User: The target is a Zn-ribbon domain-containing OB-fold protein, or possibly one domain of it.

Target sequence: MTTVTTGQAQQYAKPLPRATPDSEPYWQHLKEHRLHIQRCTGCGKFRMYPRPMCDQCYSFEHEWVPASGKGTIYSWGVVHQPVHPAWREEFPFAIVEVELEEGVRLRATMVDVPSEQLSIGMPVEIVYDDVTDEVTLPRFRRAL

Starting 74-residue minibinder: GEYEEGAEIFPFILELHFRGEVYIYLFEVRLKDKEFTILRIIQLSDNPKDPDARDEARRIAETALDIAATLYFQ

A model of the two together, with the target as the first chain:
Amino acid sequence: MTTVTTGQAQQYAKPLPRATPDSEPYWQHLKEHRLHIQRCTGCGKFRMYPRPMCDQCYSFEHEWVPASGKGTIYSWGVVHQPVHPAWREEFPFAIVEVELEEGVRLRATMVDVPSEQLSIGMPVEIVYDDVTDEVTLPRFRRAL
Amino acid sequence: GEYEEGAEIFPFILELHFRGEVYIYLFEVRLKDKEFTILRIIQLSDNPKDPDARDEARRIAETALDIAATLYFQ
């Protein structure tokens, strides 16, 4: 790592997701700054998060479909840790649930909007956060 | 309060904004050996008594805290 301001896995205070065989393509595309979602080739249903079997038709056959990364806020939660002083600077924070244009939901943090300014139906778009050389997390920002 | 001595049990508060309501949950969480376990979820807020909305809100709250755990504790 040539830039050490953030993103060093050993100094990064937060855990990183681990890909499973079923989710590996999702994380690979995120590293390329692309969002892909699963679609069942047996019945055409989109799903989120990656799973081996369609819950509608029970097919194990699927494809990865590029998604726009655009959607609207469906709900959000603000997480507080009221008693532990060691975590004071990391809390509170918001996790948004975004309904993507494709009809599935993705959860992430916002990069630019304080939690008190969030609203149901707010248009948002994906931002790719390269937290380490190997891991990119999806985030959202307010869209027009 | 009810936290065991010597264990790493922590309260988290989730303020969930869903369908024009605000749901407040207390999560009691064990953090041990980089494992995150939700021990108990208690709704602190009084919300309208639509059981379908309350059930969905609770499912969303559990998922939001799992994501927070991924971001901060695992």

Where is the site?

Reply: The binder's first strand pairs with the target's edge at W76, V78 and H80, reaching the loop around W87. Its helix lies against the target's I95 and R107. All structures and binding changes here are computed, not measured.

User: The first trial makes two binder replacements: L to F at position 14, a strand residue against target G77, and R to Y at position 19, without steady contact. Gain, loss or wash?

Reply: A predicted loss. F14 additionally reaches target V78 and V79, while Y19 finds no partner. These contacts don't explain the decline.

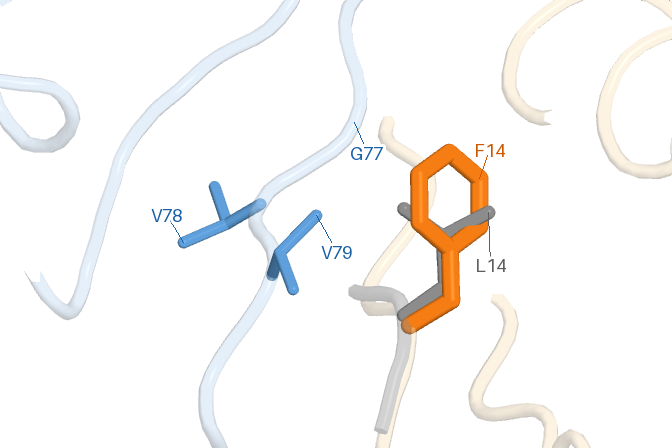
L to F at position 14 near target G77, V78 and V79, with the old side chain gray, the new orange and target residues blue. In every panel, a dashed line is a polar contact in that particular model; the description keeps to bonds found in a majority of the models.

User: How does binding change with R to M at position 59 and I to F at position 67? On the helix, R59 has no steady contact and I67 meets target I95 and R107.

Reply: Predicted binding rises sharply, and this becomes the parent sequence. F67 adds target A108, so the larger ring may fill the surface better. M59 makes no steady contact, but could contribute.

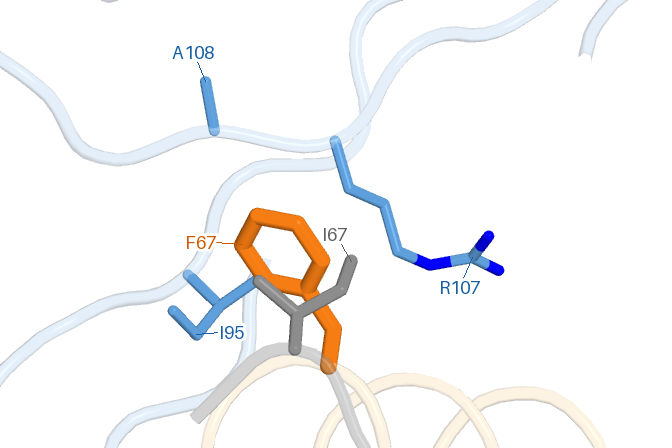
I to F at position 67, with target I95, R107 and A108.

User: Keep or toss P to G at position 11 with I to V at position 38? P11 rests on target V83 and hydrogen-bonds through backbone to Q81; I38 lacks target contact.

Reply: Toss; modelled binding falls steeply. G11 loses the hydrogen bond and only grazes target P82 and V83. Proline's rigid ring probably positions this stretch.

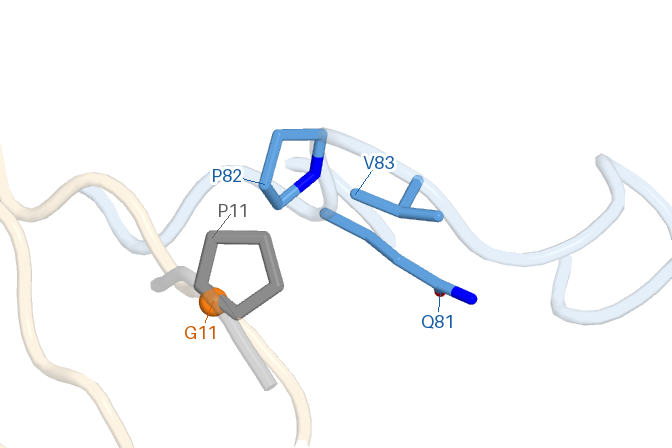
P to G at position 11, with target Q81, P82 and V83.

User: Is P to G at position 11 bad news alongside T to I at position 70, a helix residue brushing target P15?

Reply: Yes, a large predicted loss. The pose moves, I70 still only brushes target P15, and G11 again loses its hold, making the shared glycine the likelier cause.

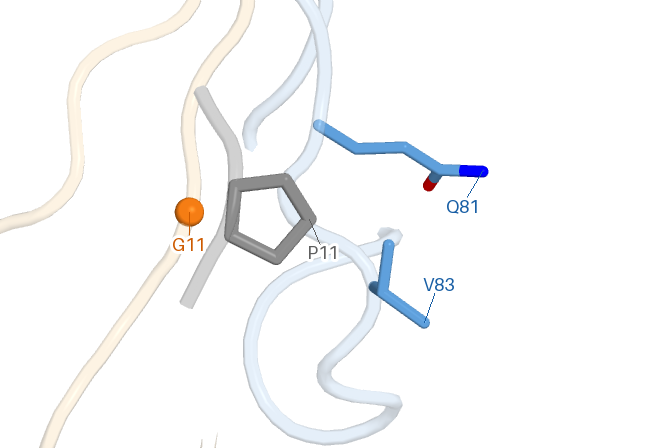
P to G at position 11, with target Q81 and V83.

User: Next are F to D at position 67, against target I95, R107 and A108, and F to W at position 73, against target W87. Gain, loss or wash?

Reply: A large computed loss. W73 adds target F91, and D67 forms a salt bridge with target R107 but leaves I95 and A108. Charge probably cannot substitute for that nonpolar packing.

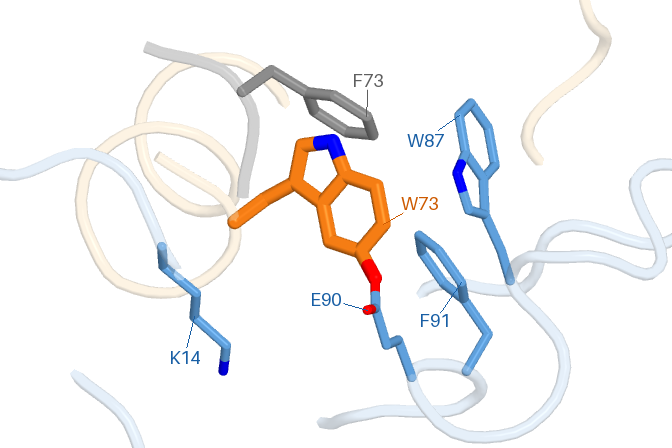
F to W at position 73 near target W87 and F91, with the old binder overlaid on the new pose.

User: What follows from E to I at position 2, without steady contact, and L to W at position 31, on the second strand against target W87?

Reply: Predicted binding erodes. W31 still meets target W87, but binder F73 no longer does, perhaps through crowding. I2 finds no partner.

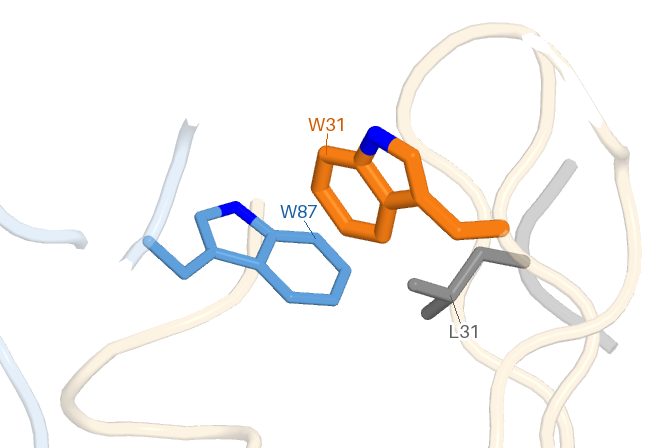
L to W at position 31, with target W87.

User: Keep or toss E to D at position 15, which contacts target V78 and H80, with F to Y at position 73, against target W87?

Reply: Predicted binding is about level, so the parent sequence stays. The pose shifts and Y73 disengages. D15 keeps hydrogen bonds to target H80 and the V78 backbone, which may be why shortening is tolerated.

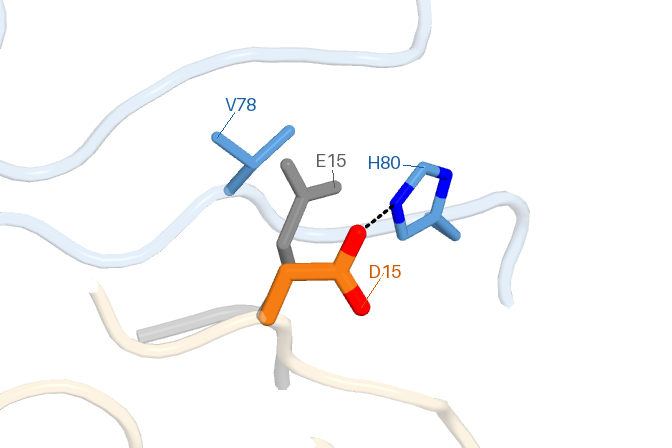
E to D at position 15, with target V78 and H80.

User: Are Y to L at position 3 and L to Q at position 31 bad news? They currently touch target H84 and W87, respectively.

Reply: Yes, modelled binding weakens. L3 loses contact and Q31 only skims target W87. Either lost patch of packing could be responsible.

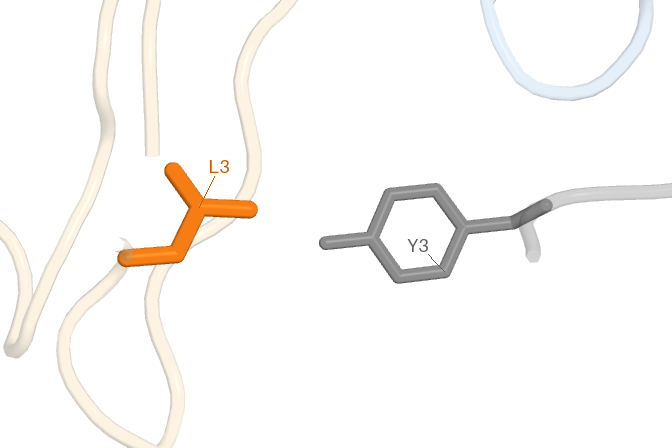
Y to L at position 3, with the old binder overlaid on the new pose.

User: Gain, loss or wash for P to A at position 11, beside target Q81 and V83, and E to Q at position 56, hydrogen-bonded to target Y74?

Reply: A large predicted loss. Both hydrogen bonds disappear. Alanine's resemblance to glycine here suggests proline matters, though Q56 may share responsibility.

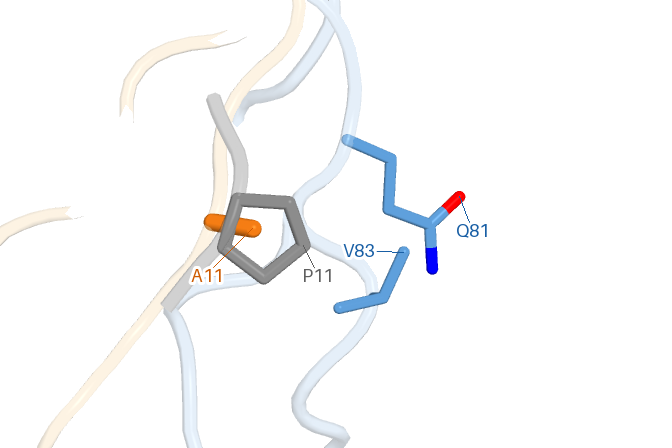
P to A at position 11, with target Q81 and V83.

User: How do I to N at position 13 and L to A at position 65 affect binding? I13 lies against target H80 and P82; L65 grazes target V79.

Reply: Expected binding drops sharply. N13 retains the backbone bond to target H80 but loses the packing, and A65 loses contact. Strand pairing alone seems insufficient.

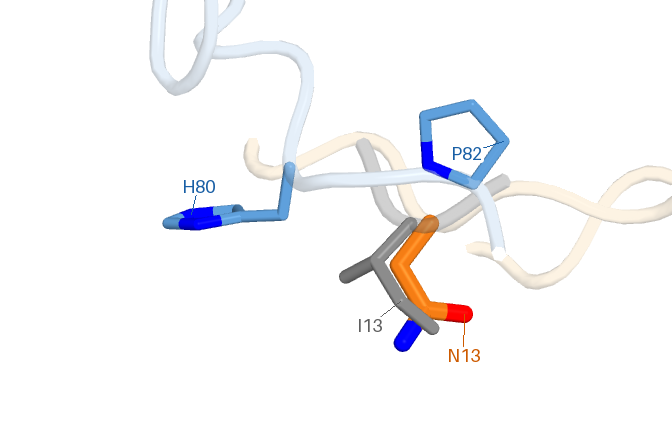
I to N at position 13, with target H80 and P82.

User: Keep or toss H to W at position 17, paired with target W76, and Y to N at position 72, against target K14, E90 and F93?

Reply: Toss; the predicted loss is large. W17 preserves its contacts, whereas small, polar N72 only brushes the target, making it the stronger suspect.

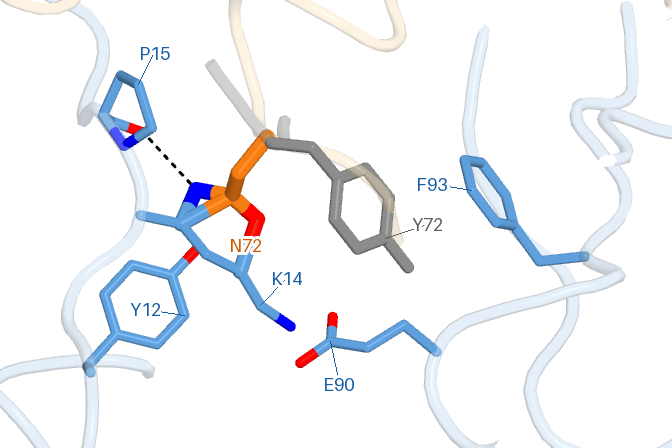
Y to N at position 72, with target K14, E90 and F93.

User: Is it bad news to combine T to V at position 70, grazing target P15, with Y to V at position 72, against target K14, E90 and F93?

Reply: Yes, computed binding declines. V70 changes little; V72 trades target K14 for F91. Valine may preserve some of the ring's packing.

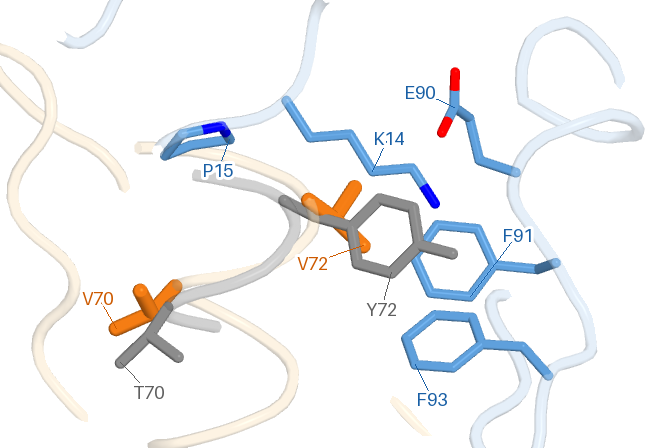
T to V at position 70 and Y to V at position 72, with target P15, E90, F91 and F93.

User: Now F to M at position 10, against target H84 and W87, and F to L at position 67, against target I95, R107 and A108. Gain, loss or wash?

Reply: A modelled loss. M10 adds target Q81, while L67 gives up A108. Flat rings may fit better at either position.

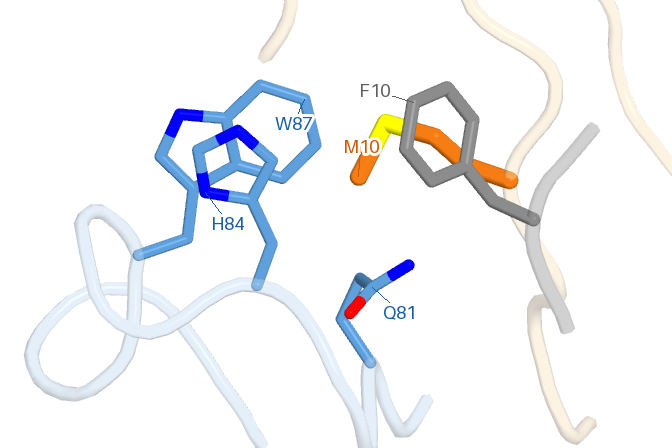
F to M at position 10, with target Q81, H84 and W87.

User: What about I to T at position 13, on target H80 and P82, with F to I at position 67, on target I95, R107 and A108?

Reply: Predicted binding erodes greatly. T13 keeps only its backbone bond, and I67 only target R107. Both probably supply too little nonpolar surface.

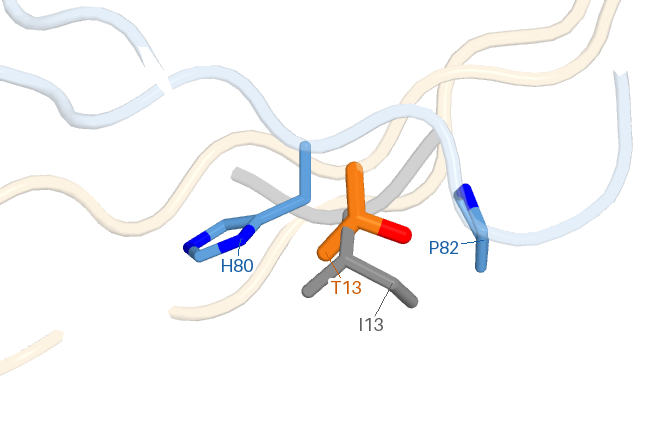
I to T at position 13, with target H80 and P82.

User: Keep or toss E to R at position 2, without steady contact, and L to E at position 71, lightly touching target K14, P15, I95 and T109?

Reply: Toss; expected binding falls heavily. Neither new residue holds the target. Glutamate may be unfavorable here without a positive partner.

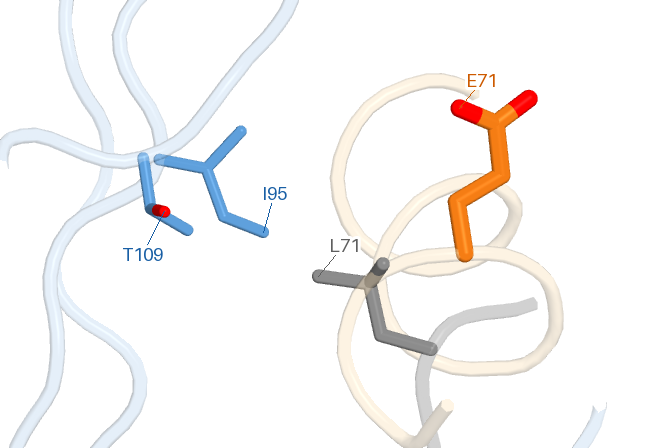
L to E at position 71, with target I95 and T109.

User: Are R to K at position 19 and A to Q at position 64 bad news? R19 skims target Y74 and I120; A64 skims target I95 and R107.

Reply: Neither good nor bad, by prediction, so the parent sequence stands. K19 changes little. Q64 hydrogen-bonds to target R107 and the I95 backbone, but binder A68 leaves I95, possibly offsetting this.

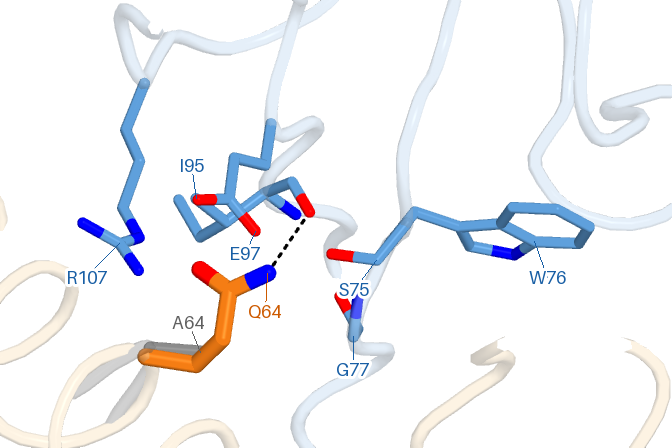
A to Q at position 64, with target I95 and R107.

User: Gain, loss or wash for F to M at position 12, against target W87 and F91, and L to A at position 71, brushing target K14, P15, I95 and T109?

Reply: A large predicted loss. M12 loses target W87, and A71 no longer reaches I95 or T109. Reduced nonpolar coverage is a plausible cause.

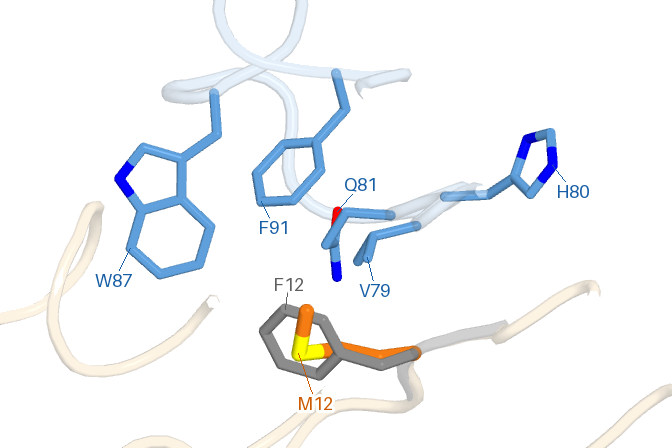
F to M at position 12, with target W87 and F91.

User: How does binding respond to Y to Q at position 3, on target H84, and F to Y at position 73, on target W87?

Reply: Modelled binding hardly changes, and neither replacement is kept. Both contacts vanish, but the pose shifts and binder R19 hydrogen-bonds to target Y74, perhaps compensating.

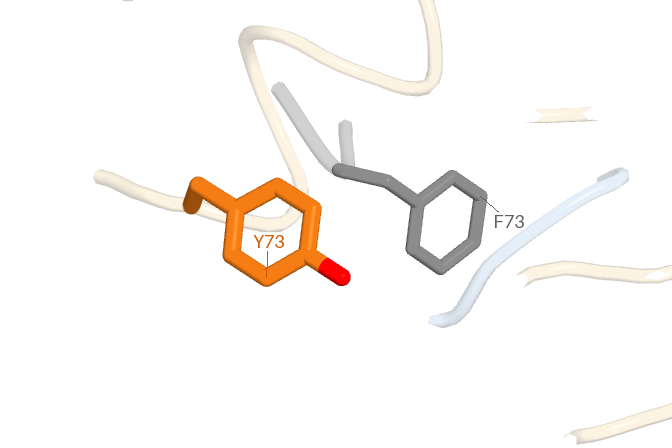
F to Y at position 73, with the old binder overlaid on the new pose.

User: Keep or toss T to I at position 70, grazing target P15, with L to K at position 71, grazing target K14, P15, I95 and T109?

Reply: Keep; predicted binding improves, giving a new parent sequence. In a shifted pose, I70 nestles against target L16 and V135. K71 forms a salt bridge with target E89 and lies along V131 and L137. Lysine's long chain and charged tip seem to suit this mixed surface, though neither replacement is tested alone.

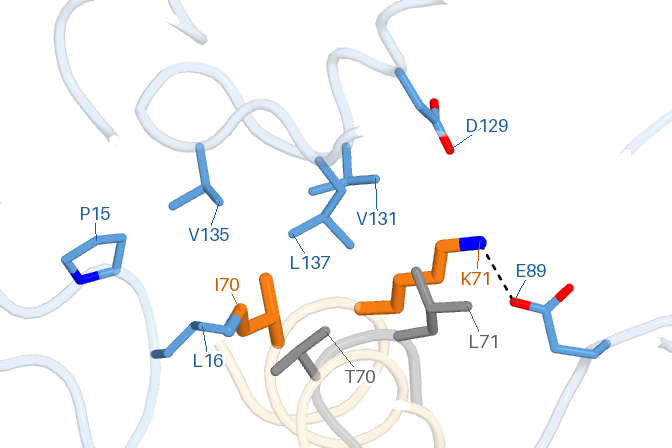
T to I at position 70 and L to K at position 71, with target L16, E89, V131, V135 and L137, and the old binder overlaid on the new pose.

User: Which design is best overall?

Reply: That one, carrying M59, F67, I70 and K71. It is predicted to bind far better than the start, with a confidently modelled interface.

Final sequence: GEYEEGAEIFPFILELHFRGEVYIYLFEVRLKDKEFTILRIIQLSDNPKDPDARDEARMIAETALDFAAIKYFQ

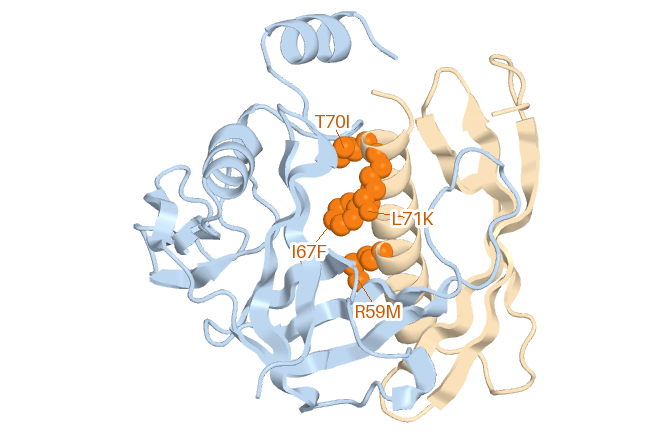
The final complex, with the target pale blue, the binder pale orange and changed side chains as orange spheres.

User: What does this target want from a binder?

Reply: The predictions favor a strand pairing through binder positions 15 and 17 with target V78 and W76. Along it, they favor proline at 11 beside target V83, aromatics at 10 and 12 near target H84 and W87, and isoleucine at 13, although its packing belongs to earlier poses.

On the helix, they favor phenylalanine at 67, which ends up against target A108, T109, L137 and P138, with methionine at 59 on target R107. Isoleucine at 70 pairs well with lysine at 71, and tyrosine at 72 meets the target's W87 loop.

With the caveat that all replacements come in pairs, the predictions disfavor glycine or alanine at 11, polar residues at 13, smaller side chains at 67 or 72, and acids at 67 or 71.